The target is a bacterial S-adenosylmethionine decarboxylase proenzyme: MKQVLEAPIVAACGRHLLADFHGATNLFDGTPAAEIFRQAAEAAGATVLDTNFHDFGQRAGFTGVAILAESHISIHTWPEVGYAAIDIFMCGDCDPRVALDHLSKYFRPSRTELRDITRGAPNAVAIAS

The starting design is an 88-residue minibinder: QSEESYEEFMEFRAALAAAAEEYGFSNRAEDALYNLAKFMLENPDGNYENPFDAYSFEEIMKIVEEEMEKYPKVREIFEKFLESAASR

Predicted structure:
């Protein structure tokens, strides 16, 4: 049995990719990251409003964010174990998988674990089996 | 690549980390050394194409050669890594 609501159907707000990069490179020097993230975001169809990257120094890696009109991309690196935690959240007509592909070419992980999550999908329409 | 290639790369990273602590490598130099090592593990037949990074292959090689000239221990670590990779 399908339940039909009278209220307008509310589409999901965005897609959130959580990517774990293992065996990666380019995890020490954060200096190029702002431009790399800008390129990744623009390739995905997003508009970059600002970037903020912090290099921890002394081989500790870096963290940062690209603030987008369509949400954000963020990273934190653990160079000592070759790991980067990356999240890509985009709304609108953007394709976050394109941004992920761009970042994968730069960081060159040996293995990526990926979760692709729909965000902001209220229960406006229940889909019956 | 293979589980053995990954383990070899992680062992190289540990050895290079010790040298970096001792000699104070820049983060840029350390990334260049790790990129070269990983590139060689992934391309044992000498295909040197890396079309998508902030550093060209030529820039990586320049940085690595400068570090090997400045710090003889870096060359020793890298030569041992290459010997291990070549035996595969």
């Amino acid at each position: 049995m399908k339940q039909v609501l009278e209220a307008p159907i509310v589409a999901a707000c965005g897609r959130h990719l959580l990517a774990d990069f293992h065996g990666a490179t380019n995890l020490f020097d954060g200096t190029p990251a702002a431009e790399i993230f800008r390129q990744a975001a623009e390739a995905a169809g997003a508009t970059v409003l600002d970037t903020n990257f912090h290099d921890f120094g002394q081989r500790a890696g870096f963290t940062g964010v690209a603030i987008l009109a369509e949400s954000h991309i963020s990273i934190h690196t653990w160079p000592e174990v070759g790991y980067a935690a990356i999240d890509i959240f985009m709304c609108g007509d953007c394709d976050p998988r394109v941004a992920l592909d761009h970042l994968s070419k730069y960081f060159r992980p040996s293995r990526t674990e990926l979760r692709d999550i729909t965000r902001g999908a209220p229960n406006a329409v229940a889909i019956a089996s | 690549q293979s589980e053995e290639s990954y383990e070899e790369f992680m062992e190289f990273r540990a050895a290079l980390a010790a040298a970096a602590e001792e000699y104070g490598f820049s983060n840029r130099a350390e990334d260049a050394l790790y990129n070269l090592a990983k590139f060689m593990l992934e391309n044992p037949d000498g295909n040197y194409e890396n079309p998508f990074d902030a550093y060209s292959f030529e820039e990586i090689m320049k940085i690595v050669e400068e570090e090997m000239e400045k710090y003889p221990k870096v060359r020793e670590i890298f030569e041992k890594f290459l010997e291990s990779a070549a035996s595969r």

The site consists mostly of target loops: the stretch from Gly23 to Asp29, flanked by Arg59, Pro79 and the region from Lys105 to Ser110. The binder meets it mainly with helix 2, with further contacts from helix 1 and the loop bearing Phe52. Every structure and binding verdict here comes from predicting the interface, not from measurement.

Round 1 applies p.Asp31Val to the starting design. The predicted effect is strongly negative. In binder helix 2, Asp31 rests against target Asn26 and Phe28 and hydrogen-bonds to the backbone of Leu27, Phe28 and Asp29. A carboxylate suits a loop's exposed backbone NH groups, whereas valine's side chain cannot bond to them. That may be why the variant has no reliable placement on the target.

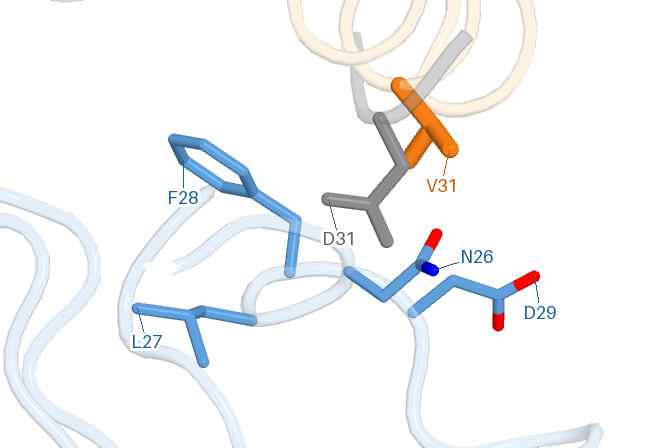
The p.Asp31Val variant is laid onto the earlier pose, with the old side chain gray, the new one orange and target Asn26 to Asp29 blue. Only one of the repeated predictions is pictured each time, with dashes for its possible hydrogen bonds; only those that persist from model to model count as bonds in the text.

Round 2 tries p.Arg13Leu, and the design is less likely to bind, by the model. From binder helix 1, Arg13 hydrogen-bonds to the backbone of target Pro79. Leucine has neither the reach nor the donor groups, so this link is presumably lost, though the variant's position is uncertain.

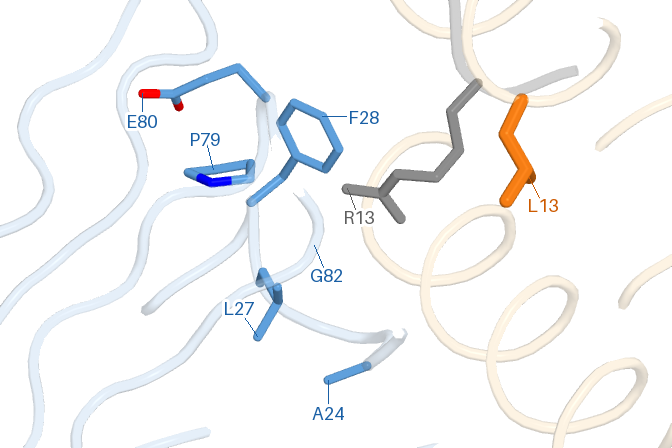
The p.Arg13Leu swap is overlaid on the earlier pose near target Ala24, Phe28 and Pro79.

In round 3, p.Asp53Thr leaves predicted binding about level. Binder loop residue Asp53 has no consistent partner in the starting design, and threonine only grazes target Tyr106. Elsewhere, binder Tyr6 gains packing with target His22 and Ser110, and binder Phe9 with target Gly23, while binder Asn27 loses its hydrogen bond to the target Phe28 backbone. These shifts may cancel. The swap is not kept.

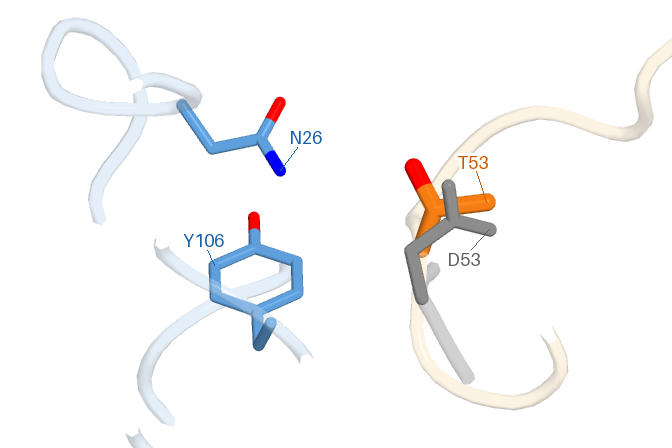
The p.Asp53Thr swap appears with target Asn26 and Tyr106.

Round 4 pairs p.Glu30Arg with p.Glu42Ile. By the model, binding becomes far less likely. Both glutamates lie in binder helix 2 and form salt bridges: Glu30 with target Arg59, and Glu42 with target Arg108. Glu30 also packs against target Phe28. The swaps would confront one arginine with a like charge and deprive the other of its partner. No dependable complex emerges, and their separate costs are unknown.

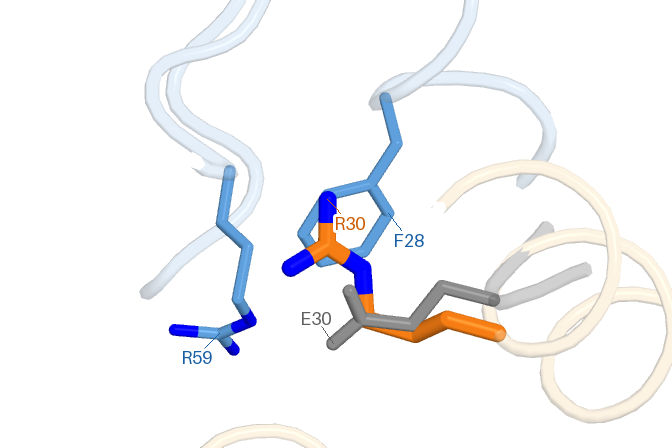
The p.Glu30Arg swap is set on the earlier pose beside target Phe28 and Arg59.

Round 5 tests p.Asp31Tyr, with a large negative predicted effect. The model cannot settle on a placement. A bulky ring probably fits poorly where the compact aspartate meets the target backbone from Leu27 to Asp29, and its hydroxyl is unlikely to reproduce those hydrogen bonds.

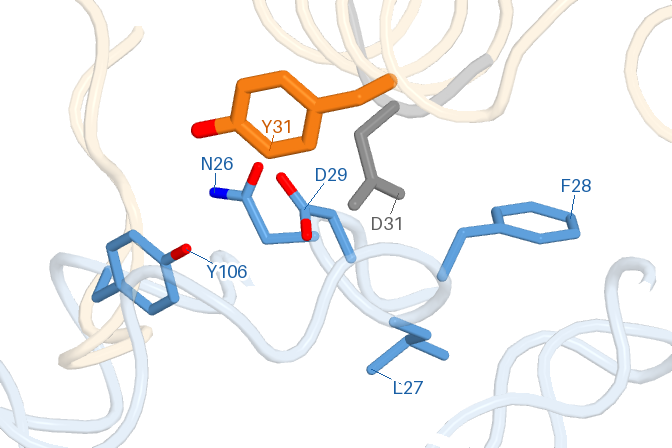
The p.Asp31Tyr swap is superimposed on the earlier pose with target Asn26 to Asp29 and Tyr106.

Round 6 combines p.Glu21Ala and p.Asp31Pro, and the predicted effect is sharply negative. Alanine removes the helix 1 charge that pairs with target Arg59. Proline removes the carboxylate facing the target loop and may also distort binder helix 2. With no trustworthy structure, the loss cannot be divided between them.

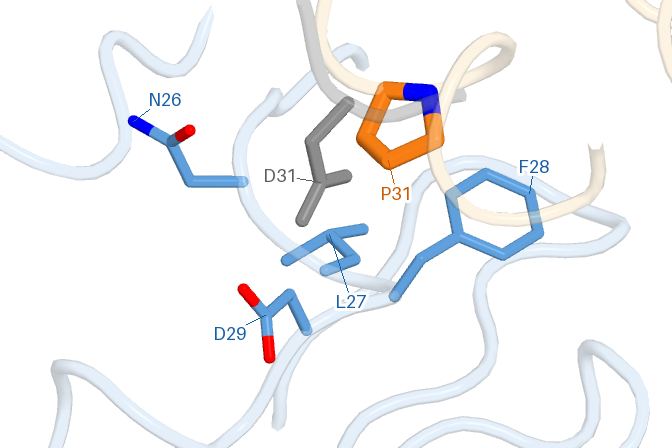
The p.Asp31Pro swap is laid onto the earlier pose against target Asn26 to Asp29.

In round 7, p.Arg28Tyr makes the design less likely to bind, by the model. Arg28, in binder helix 2, lies against target Asp29. Its positive charge plausibly suits that acidic neighbor better than a neutral ring does, although the variant's arrangement is unresolved. The starting design remains the current lead.

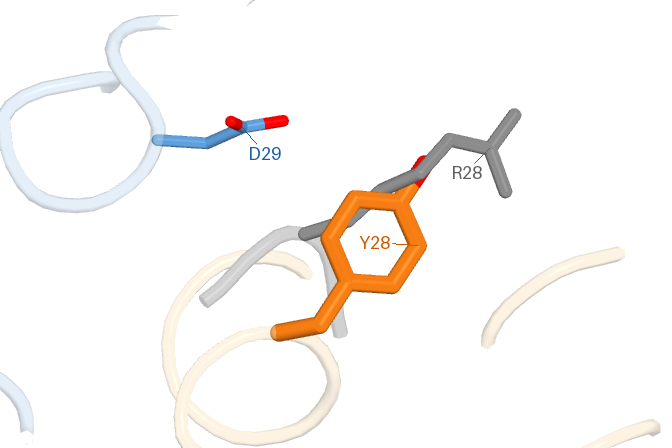
The p.Arg28Tyr swap is overlaid on the earlier pose next to target Asp29.

Round 8 pairs p.Phe25Leu with p.Phe39Met. The predicted effect is strongly positive, and this variant becomes the current lead. In the loop between binder helices 1 and 2, Phe25 has no lasting target contact, whereas Leu25 hydrogen-bonds through its own backbone to target Gln58. Binder position 39, in helix 2, only brushes target Arg108 before and after.

Binder Lys38 also gains a hydrogen bond to the target Arg108 backbone, and binder Phe52 gains packing with target Tyr106. None of these gains uses a new side chain, which suggests that shedding ring bulk lets the binder seat differently. Neither swap can be credited alone.

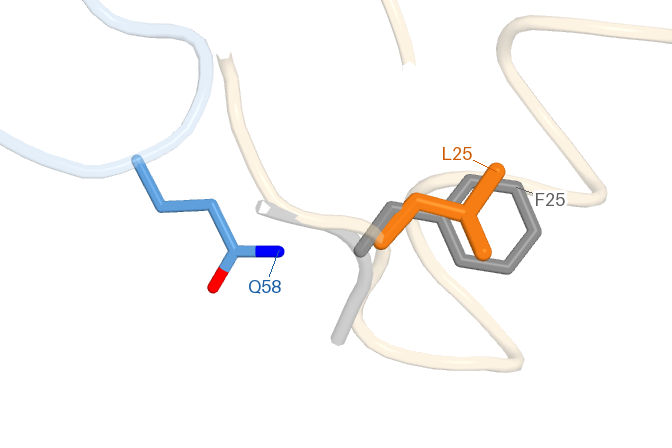
The p.Phe25Leu swap is shown with target Gln58.

Round 9 introduces p.Ala20Leu, whose predicted effect is negative. Either residue at this helix 1 position makes only glancing contact with target Arg59. However, hydrogen bonds disappear between binder Leu25 and target Gln58, and between binder Asn27 and the target Gly57 backbone. The extra bulk may nudge these loops apart.

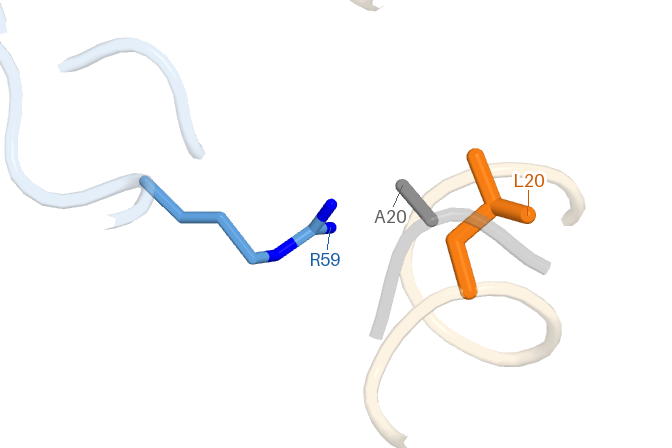
The p.Ala20Leu swap appears beside target Arg59.

Round 10 makes p.Arg13Pro and p.Asp31Ala together. The model rates the result much less likely to bind and finds no convincing placement. The side chains that bond to the target backbone at Pro79 and along Leu27 to Asp29 are both gone, and proline may disturb binder helix 1. Either swap could contribute.

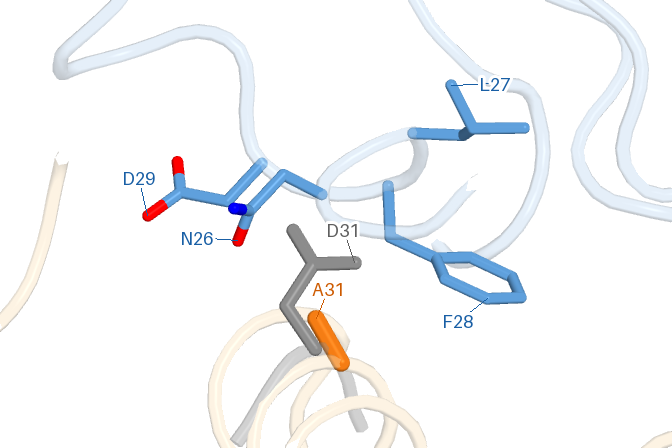
The p.Asp31Ala swap is set on the earlier pose with target Asn26 to Asp29.

Round 11 tests p.Phe52Tyr, with a positive predicted effect, so the swap joins the current lead. In its binder loop, Phe52 rests on target Ile36 and Tyr106, while Tyr52 lies against target His102 and Lys105. The added hydroxyl may favor these more polar surroundings while the ring continues to pack, though no new hydrogen bond appears.

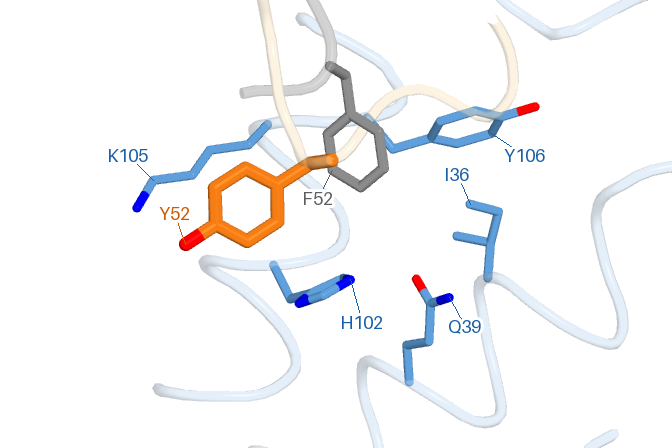
The p.Phe52Tyr swap is shown among target Ile36, His102, Lys105 and Tyr106.

Round 12 combines p.Leu25Phe and p.Asp31Lys. Binding is far less likely, by the model, and no clear complex forms. Restoring binder Phe25 may undo the backbone bond to target Gln58. Lysine would present a long, positive hydrogen-bond donor to a target loop suited to an acceptor. That fits the other results at binder position 31, but this round does not isolate it.

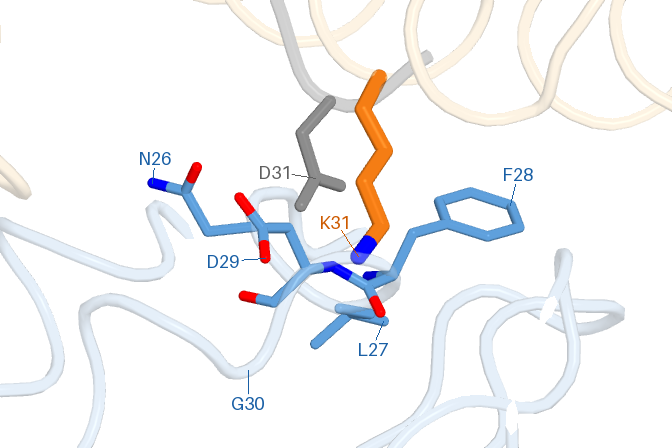
The p.Asp31Lys swap is superimposed on the earlier pose near target Asn26 to Gly30.

In round 13, p.Glu30Thr and p.Asp53Asn together have a negative predicted effect. Binder Thr30 still touches target Phe28 but lacks glutamate's packing and salt bridge with target Arg59. Binder Asp53 pairs with target Arg108 in the current lead, and asparagine trades that salt bridge for a hydrogen bond to target Asn26. Binder Leu25, Asn27 and Asn35 also lose hydrogen bonds to target Gln58, Gly57 and Thr25, respectively. The new bond apparently cannot offset the combined losses.

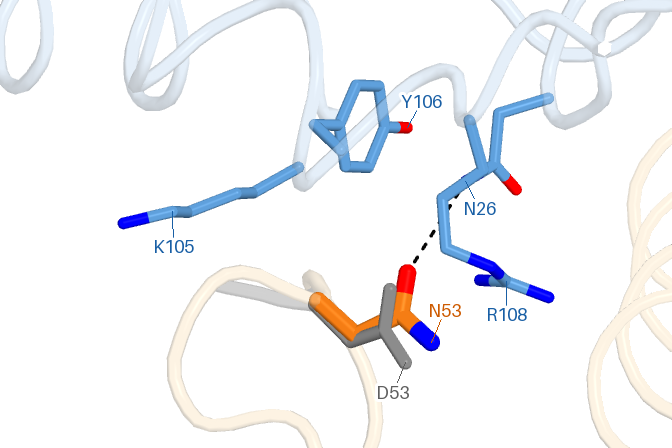
The p.Asp53Asn swap appears with target Asn26, Lys105, Tyr106 and Arg108.

Round 14 tries p.Tyr34Ala, and the model finds binding less likely. From binder helix 2, Tyr34 covers target Thr25 and Phe28. Alanine reaches only Thr25, probably leaving part of the phenylalanine's hydrophobic surface exposed.

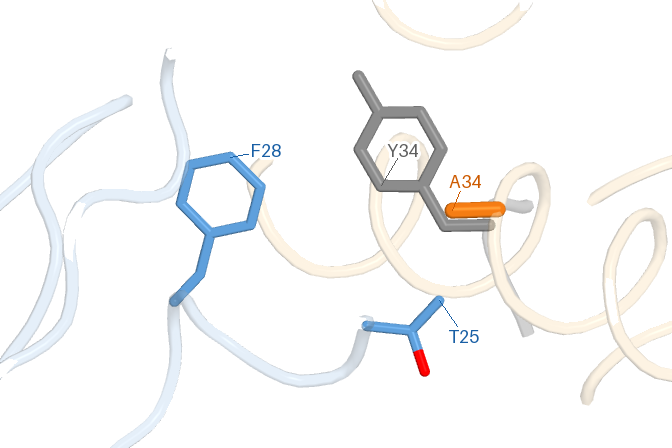
The p.Tyr34Ala swap is shown against target Thr25 and Phe28.

Round 15 introduces p.Gly24Leu, and the predicted effect is roughly neutral. Glycine and leucine both merely skim target Gln58 from this binder loop position, so the added side chain seems to find little to bury. The current lead keeps glycine.

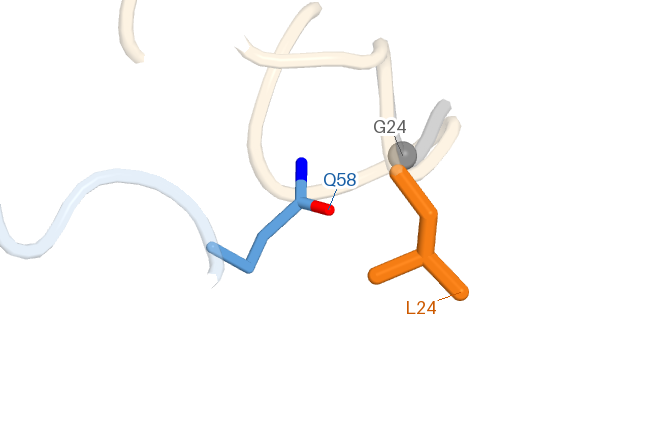
The p.Gly24Leu swap appears next to target Gln58.

In round 16, p.Tyr34Leu makes the design more likely to bind, by the model, and is carried forward. Like tyrosine, leucine contacts both target Thr25 and Phe28. Binder Asn27 gains packing with target Gln58, while binder Glu30 stops packing against target Arg59 but keeps the salt bridge. The contacts alone do not explain the gain. Leucine may be long enough to reach Phe28, unlike alanine, yet easier to accommodate than tyrosine.

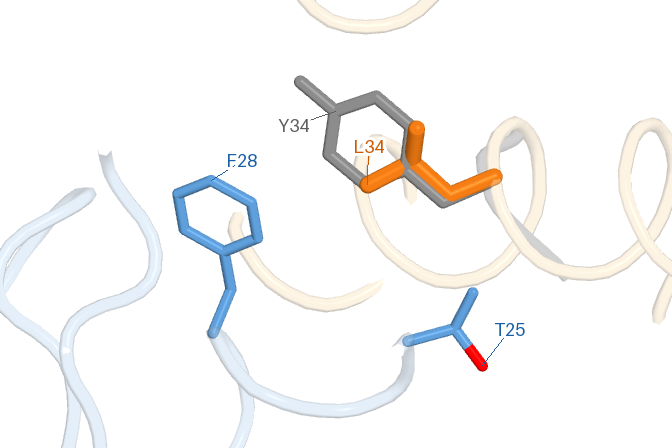
The p.Tyr34Leu swap is shown against target Thr25 and Phe28.

The best design overall carries p.Phe25Leu, p.Tyr34Leu, p.Phe39Met and p.Phe52Tyr. Its interface is confidently modelled, and it is predicted to be far more likely to bind than the start. Its sequence is: QSEESYEEFMEFRAALAAAAEEYGLSNRAEDALLNLAKMMLENPDGNYENPYDAYSFEEIMKIVEEEMEKYPKVREIFEKFLESAASR

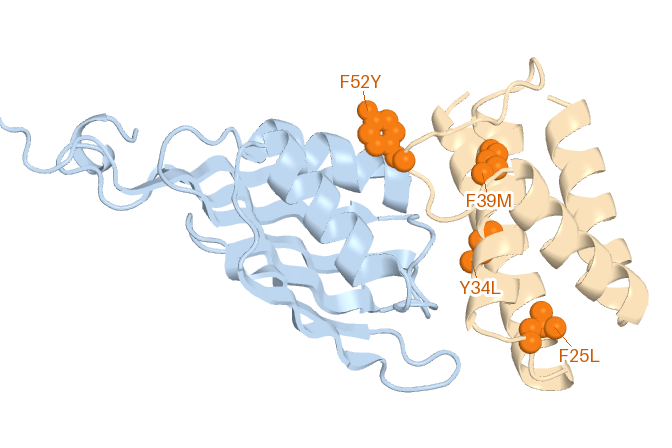
The whole final complex shows the target in pale blue and the binder in pale orange, with side chains that differ from the start as orange spheres.

Against this target, the predictions favor a helix that presents aspartate at binder position 31 to the target backbone from Asn26 to Asp29. Every variant replacing it, alone or with another swap, fares far worse in the model. Around it, binder Asn27 and Asn35 supply hydrogen bonds, and the long donors Arg13 and Lys38 reach the target backbone, though of these only Arg13 is tested. The favored design also places acids opposite the target's arginines, with Glu30 facing Arg59, and Glu42 and Asp53 facing Arg108. Support for those charges comes from paired swaps, and replacing Asp53 alone makes little difference in the starting design.

For packing, the predictions prefer a medium-sized hydrophobic side chain, leucine, at binder position 34 over target Thr25 and Phe28, and tyrosine at 52 against target His102 and Lys105. They also prefer binder Leu25 and Met39, taken together, to phenylalanines. They disfavor stripping the binder's acids, removing its arginines at 13 or 28, enlarging Ala20 to leucine, or shrinking position 34 until it no longer reaches target Phe28.